# Editing a minibinder against ferrous iron transporter A

A methionine stood out at this site on ferrous iron transporter A from Lactobacillaceae, a flexible, greasy side chain on a helix that also carried an arginine. The binder was a 94-residue minibinder. All structures and effects on binding here came from computer prediction, so they are plausible guesses and not measurements.

Target sequence: MKSLAESRQRGQYIILNVLGERSVARRLAEMGMIAGKKVTIISPSQDASGMMIYFQGQRLAISLDIAQRIVVRSVQEKAGKKLRSLSDLPKGESGLVRKMVGDRALRRRLLDMGLTNNTLIKINQVAPLGDPIELVVRGYKLSLRKRDASCILIEEV

Starting binder: GRRSRRFVFPPPRPDDDDDDDDVAVIIGEVRGSNGETRSFDFLVRVRDGEAVILERRADLAALVARVQADPDASDVELDAVLNADGELVVDVTQ

This is the structural model for those sequences.
Amino acid sequence: MKSLAESRQRGQYIILNVLGERSVARRLAEMGMIAGKKVTIISPSQDASGMMIYFQGQRLAISLDIAQRIVVRSVQEKAGKKLRSLSDLPKGESGLVRKMVGDRALRRRLLDMGLTNNTLIKINQVAPLGDPIELVVRGYKLSLRKRDASCILIEEV
Amino acid sequence: GRRSRRFVFPPPRPDDDDDDDDVAVIIGEVRGSNGETRSFDFLVRVRDGEAVILERRADLAALVARVQADPDASDVELDAVLNADGELVVDVTQ
């Protein structure tokens, strides 16, 4: 797990989590910097300096302290060793979409819903019988049947 | 007592792919005398080697407007200048 402060490559990153005291995390969330959103590193930190990033079309110069609170994953980073079915992910856990299985019609429907590669998915609620599963994707709630969720292979984060 | 910190940021525009005014939101944190962490944010325009702290403008992006509304920033004195290497140097005093 790597913070934005430790990220040395220019390019796009996905926010996995924002850490720290509630007041600072709330301020970052008010700016829209929440899990599932993308940031672009323009100038990484050098010699304990701050960083320059693009976020939602705006240049932000962030201090190293703030950057250390933002846990990220590069969109260029290769998938980890083990993928698991989204339907097996417990409530409160998150994963990055890596692969879809199933027939072409199902895969197209899931992609049309925005469940594309490198999308961060959090399990918000699971109905008492295990179906349906409510997800959070880029801040929005989305429900899937367990059968459909089982076709989405994720890297747990 | 007064507490002072210096932050150094890379230039707002490392590549020369846009010749409009360079505007950046500066976001950082300081530790207050009571030990609590406080954030600050402000808007800076860089033009012709000079950094100017801007007040909020209605024609700026909504993100910028929300950043300048942070009440914790009102307790902090900020000074921003460009050094000879084009880095943005920000001094924060509480």
């Amino acid at each position: 797990m790597k913070s934005l402060a430790e990220s040395r490559q220019r390019g796009q990153y996905i926010i996995l989590n924002v850490l720290g005291e509630r007041s600072v995390a709330r301020r970052l969330a008010e700016m829209g910097m929440i899990a599932g959103k993308k940031v672009t590193i323009i100038s990484p930190s050098q010699d304990a300096s701050g960083m320059m990033i693009y976020f939602q079309g705006q240049r932000l110069a962030i201090s190293l302290d703030i950057a250390q609170r933002i846990v990220v994953r590069s969109v260029q980073e290769k998938a980890g060793k083990k993928l698991r079915s989204l339907s097996d992910l417990p409530k409160g856990e998150s994963g990055l979409v890596r692969k879809m299985v199933g027939d072409r019609a199902l895969r197209r429907r899931l992609l049309d819903m925005g469940l594309t590669n490198n999308t961060l998915i959090k399990i918000n609620q699971v109905a008492p019988l295990g179906d349906p599963i409510e997800l959070v994707v880029r801040g929005y709630k989305l429900s899937l049947r367990k059968r459909d969720a089982s076709c989405i292979l994720i890297e747990e984060v | 007592g007064r507490r002072s910190r210096r932050f150094v940021f890379p230039p707002p525009r490392p590549d020369d792919d846009d010749d409009d005014d360079d505007v950046a939101v500066i976001i950082g944190e300081v530790r207050g005398s009571n030990g609590e962490t406080r954030s600050f944010d402000f808007l800076v325009r860089v033009r012709d080697g000079e950094a100017v702290i801007l007040e909020r403008r209605a024609d700026l992006a909504a993100l910028v407007a929300r950043v300048q509304a942070d009440p914790d920033a009102s307790d902090v004195e900020l000074d921003a200048v460009l050094n000879a290497d084009g880095e943005l140097v920000v001094d924060v005093t509480q």

In the starting model, binder strand 2 paired backbone to backbone with target R59, A61 and S63, while strand 1 ran past target G50 and strand 3 reached target R27. Each variant was built on the incumbent, the best design up to that point, and compared with it.

## I26V and L60N

With I26V and L60N, the variant was less likely to bind, by the model, and was dropped. Binder I26, on strand 2, had only grazed target A61, and binder L60, in a loop, had no lasting target contact. The variant could not be placed reliably. Trading leucine for polar asparagine may have disturbed the binder's fold, but the contacts offered no explanation.

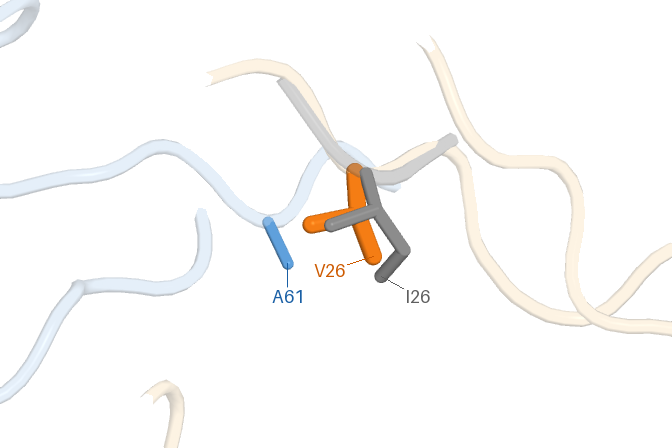
I26V near target A61, with the old side chain gray, the new one orange and target residues blue. Only one of the repeated predictions is pictured each time, with dashes for its possible hydrogen bonds; the text follows the consensus of the predictions, so the two can differ.

## I27A

I27A sharply decreased predicted affinity. Binder I27 had rested against target M31, L60, I62 and I66 while its backbone hydrogen-bonded to A61 and S63. Alanine gave no dependable pose, probably because a lone methyl group could not cover that hydrophobic patch.

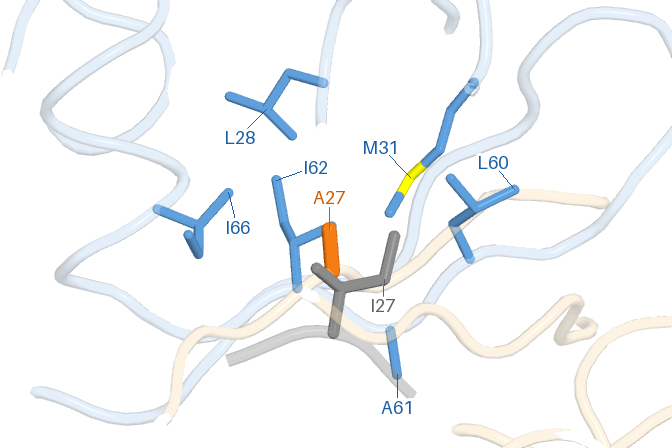
I27A, overlaid on the incumbent's pose, with target L28, M31, L60, A61, I62 and I66.

## F7R and V64L

F7R with V64L was computed to be strongly unfavorable. Binder F7, on strand 1, had lain against target S63, whereas loop residue V64 had no consistent contact. The complex became uncertain. Replacing an aromatic ring with a flexible, charged chain was a plausible cause, though V64L could have contributed.

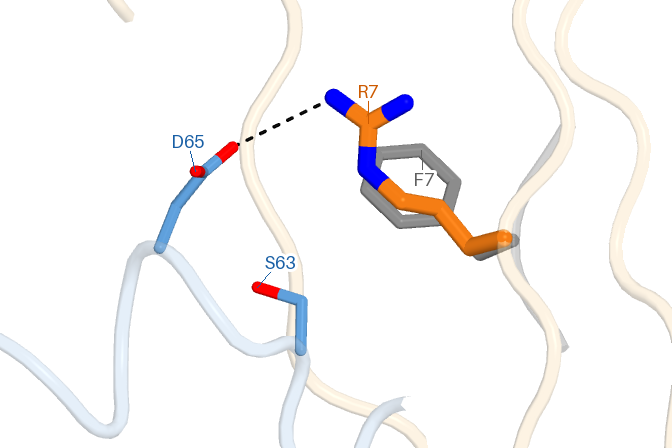
F7R beside target S63 and D65.

## P10I and E29L

Predicted affinity fell steeply with P10I and E29L. Binder loop residue P10 had nestled against target S43, G50 and M51. E29, on strand 2, had formed a salt bridge with target R69 despite lying near acidic D65. No convincing pose remained, which could reflect losing proline's rigidity, the charge pair, or both.

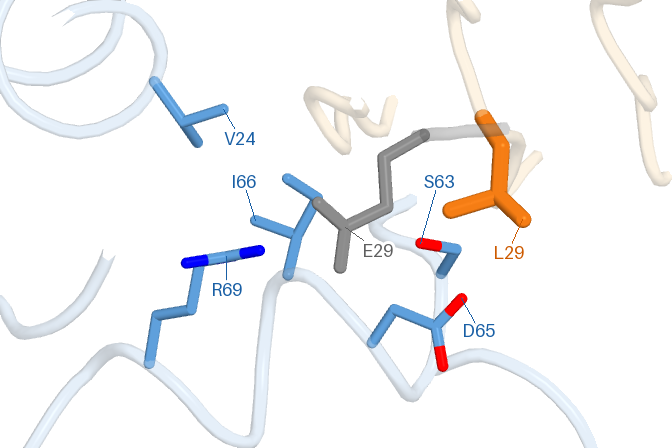
E29L, overlaid on the incumbent's pose, with target V24, S63, D65, I66 and R69.

## L63I

L63I left predicted affinity about unchanged and was not kept. Binder loop residue L63 had touched target Q58. Isoleucine lost that contact, while binder E29 gained packing against target R69. The Q58 contact therefore seemed dispensable.

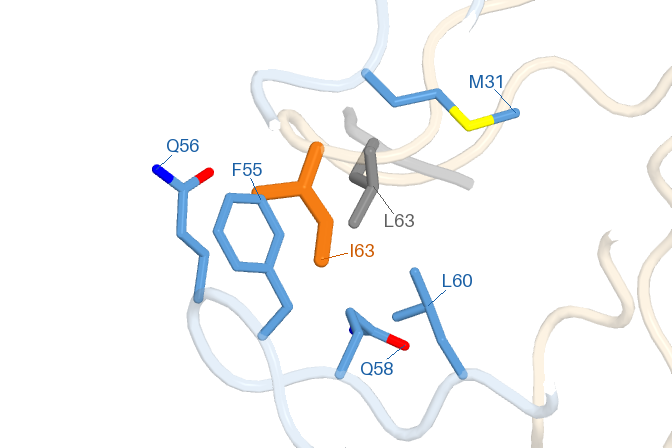
L63I with target M31, F55, Q56, Q58 and L60.

## R5F and V8A

R5F and V8A made the variant far less likely to bind, by the model. On strand 1, binder R5 had formed a salt bridge with target D65, and V8 had shared a backbone hydrogen bond with target G50. The variant had no trustworthy pose. Phenylalanine cannot complement an acid and alanine favors strands less than valine, so either edit could have been responsible.

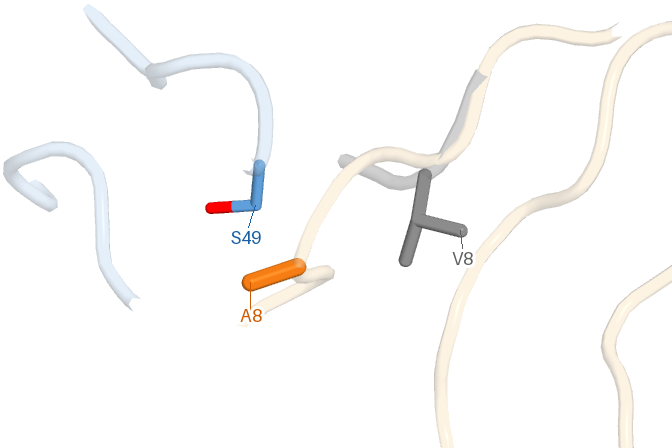
V8A, overlaid on the incumbent's pose, near target S49.

## I27A and D70G

The combination of I27A and D70G was computed to be highly unfavorable. Besides shortening binder I27 at the hydrophobic patch, it removed the loop side chain D70, which had leaned on target R27. The placement was again unresolved. I27A alone had already done as much, leaving the effect of D70G unknown.

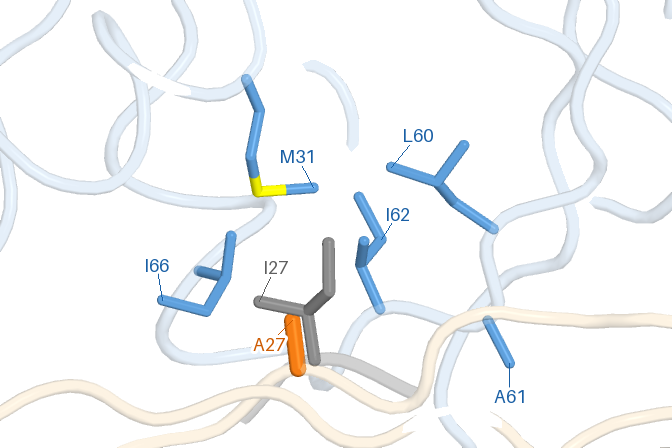
I27A with target M31, L60, A61, I62 and I66.

## I26V and T37L

Predicted affinity increased with I26V and T37L, and this variant became the incumbent. Where binder I26 had merely brushed target A61, V26 packed against M31, I62 and I66 and paired with the backbone of A61 and S63. That had been binder I27's role, suggesting that strand 2 had slipped by one residue. The salt bridge from binder E29 to target R69 was lost.

On strand 3, T37 had only skimmed the target, but the longer leucine settled against target E21 and R69, presumably along their aliphatic stems. Since I26V had also appeared in the rejected variant with L60N, its partner edit seemed to matter, and neither edit here could take sole credit.

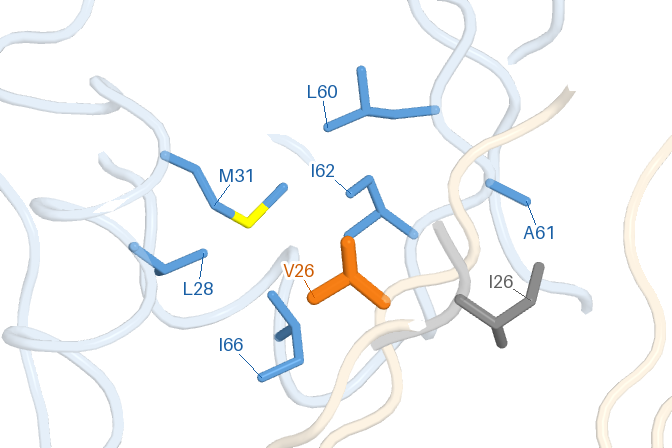
I26V, with the old binder overlaid on the new pose, among target L28, M31, L60, A61, I62 and I66.

## A24L

A24L was computed to be favorable and was carried forward. In the incumbent, binder A24 on strand 2 had made the backbone hydrogen bonds to target R59 and A61. Leucine instead packed against those residues, and binder V25 resumed the hydrogen bonding. Binder P10 regained target G50, while V26 left M31 and V23 left M52 and A61. The larger side chain apparently covered more nonpolar surface and restored the original strand register.

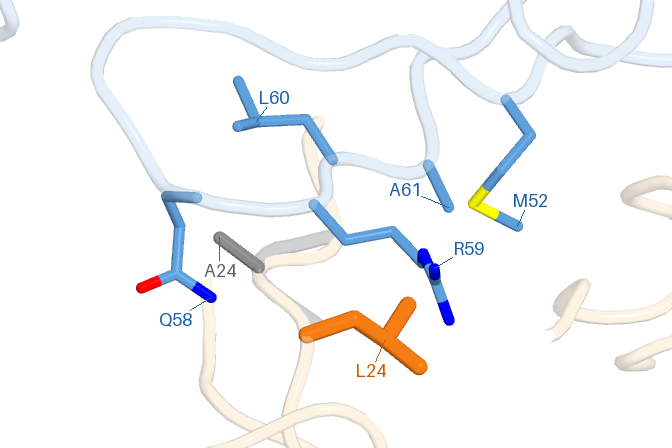
A24L with target M52, Q58, R59, L60 and A61.

## A62N and V64P

Adding A62N and V64P made the design more likely to bind, by the model, and both were retained. Neither binder loop position held a steady target contact before or after, so the contacts did not explain the gain. Asparagine and proline both suit turns and may have steadied the loop.

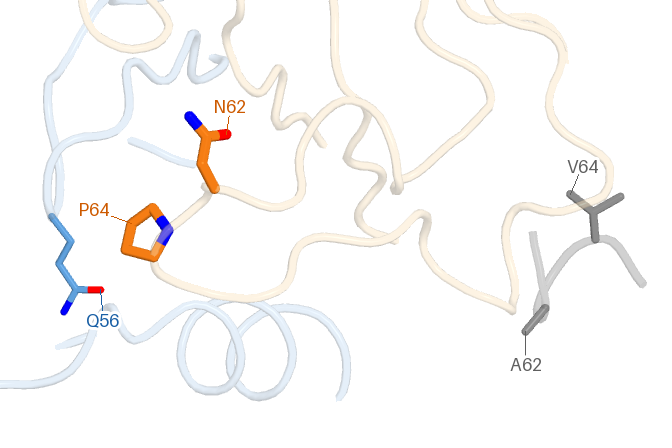
A62N and V64P, with the old binder overlaid on the new pose, near target Q56.

## S39E

S39E decreased predicted affinity. On strand 3, the small binder S39 had fitted against target V24. Glutamate instead contacted target S23 and R27 and formed a salt bridge with R27. Binder D41 had already paired with that arginine, so another acid may have added too little to repay the lost V24 contact.

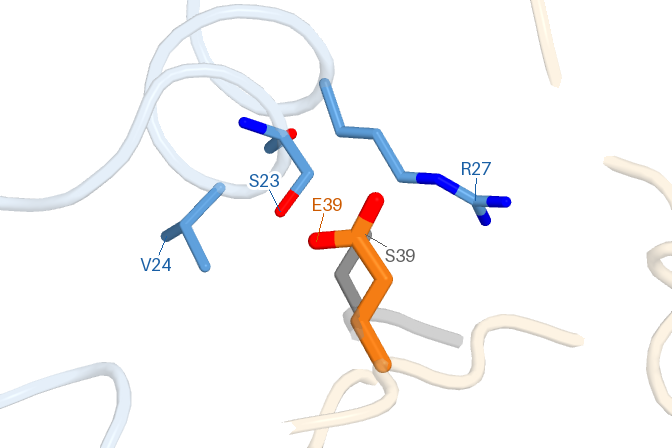
S39E with target S23, V24 and R27.

## V26M and D41A

V26M together with D41A was computed to be unfavorable. Binder V26 had only grazed target A61, but methionine reached M31 and I62 and took up the backbone pairing with A61 and S63. Alanine at position 41 gave up the salt bridge with target R27. The pose moved: binder P14 and V23 gained packing, while R5 parted from target D65 and L24 from R59. The lost charge pairs and apparent strand slip may have outweighed the new contacts.

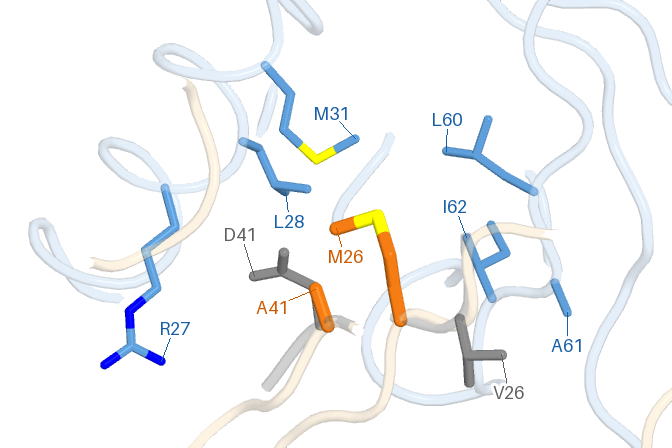
V26M and D41A with target R27, L28, M31, L60, A61 and I62.

## V25A and E29K

The variant carrying V25A and E29K was much less likely to bind, by the model. Binder A25 kept its backbone bonds to target R59 and A61 but no longer touched Q58. K29 still lay against target D65 and I66, yet put a positive charge beside R69 where glutamate had formed a salt bridge. The binder shifted, separating its R5 from target D65 and bringing its R13 close to target R59. Repulsion was a likely contributor, although the edits were not tested separately.

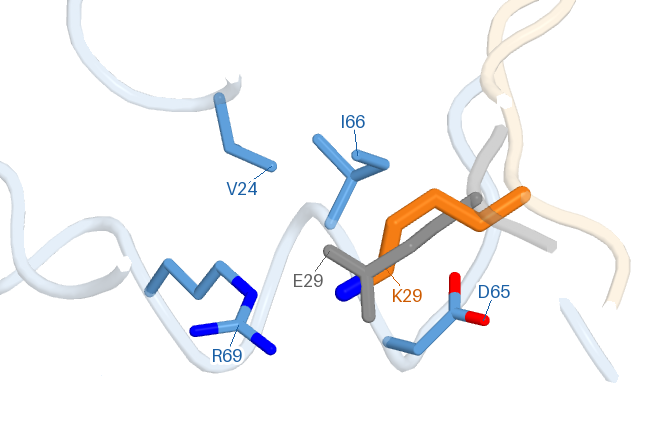
E29K with target V24, D65, I66 and R69.

## V25Y and D41T

Predicted affinity decreased with V25Y and D41T. Binder Y25 preserved valine's contact with target Q58 and its backbone bonds to R59 and A61. Neutral T41 scarcely reached target R27, losing the salt bridge. Binder V26 gained target A61, while S39 lost V24. As with D41A, removing the acid was a plausible cause, but tyrosine's bulk could not be excluded.

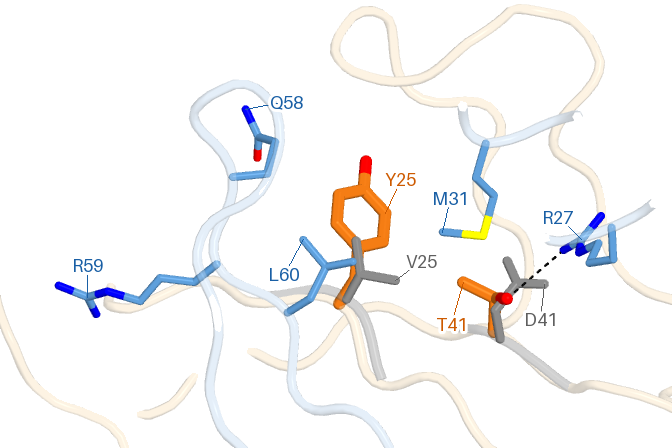
V25Y and D41T with target R27, M31, Q58, R59 and L60.

## D15N

D15N was computed to be roughly neutral, and the incumbent stayed. Binder loop residue D15 had only faintly touched target Y54 and R59, and asparagine made no stable contact. Binder R13 moved away from the like-charged target R10 without evident benefit. The charge at position 15 appeared to matter little.

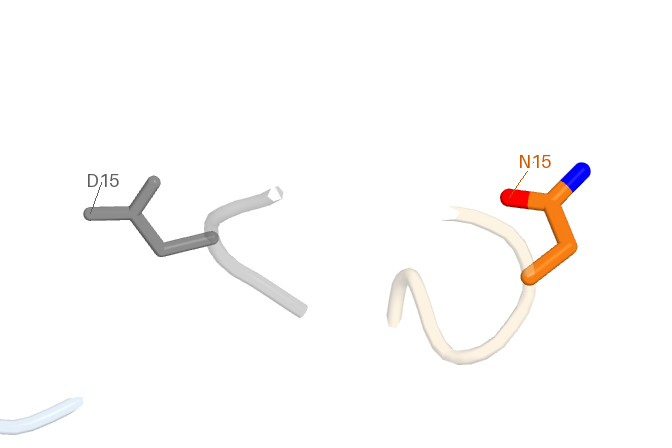
D15N, with the old binder overlaid on the new pose.

## The resulting design

The best design combined A24L, I26V, T37L, A62N and V64P. It was far more likely to bind than the start, by the model, and its interface was predicted with confidence.

Final binder: GRRSRRFVFPPPRPDDDDDDDDVLVVIGEVRGSNGELRSFDFLVRVRDGEAVILERRADLANLPARVQADPDASDVELDAVLNADGELVVDVTQ

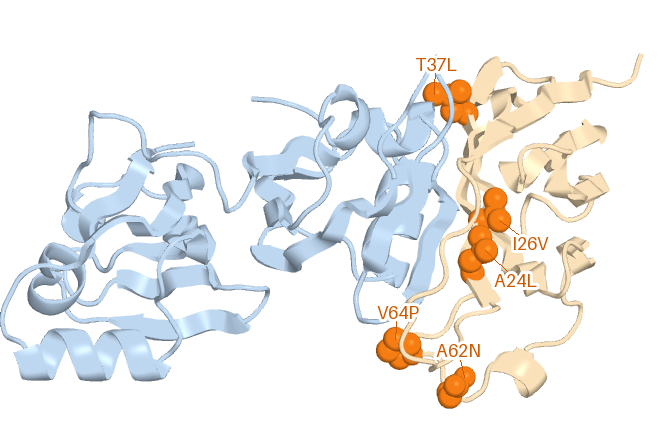
The final complex, with the target pale blue, the binder pale orange and side chains that differ from the start as orange spheres.

## What the target wanted

The predictions favored a binder strand paired with target R59, A61 and S63 through V25 and I27. The clearest single-edit evidence supported a sizable hydrophobic side chain at binder position 27, against target M31, L60, I62 and I66, and leucine at 24, over target R59 and A61. Small serine at 39 suited target V24 better than glutamate.

Evidence from paired edits was less certain. It favored keeping binder F7, V8 and P10, with V26, L37 and the N62 and P64 loop. It also supported complementary charges around the patch: binder R5 for target D65, E29 for R69 and D41 for R27. The predictions argued against shrinking I27, adding an acid at 39, neutralizing D41 or placing a positive charge at 29.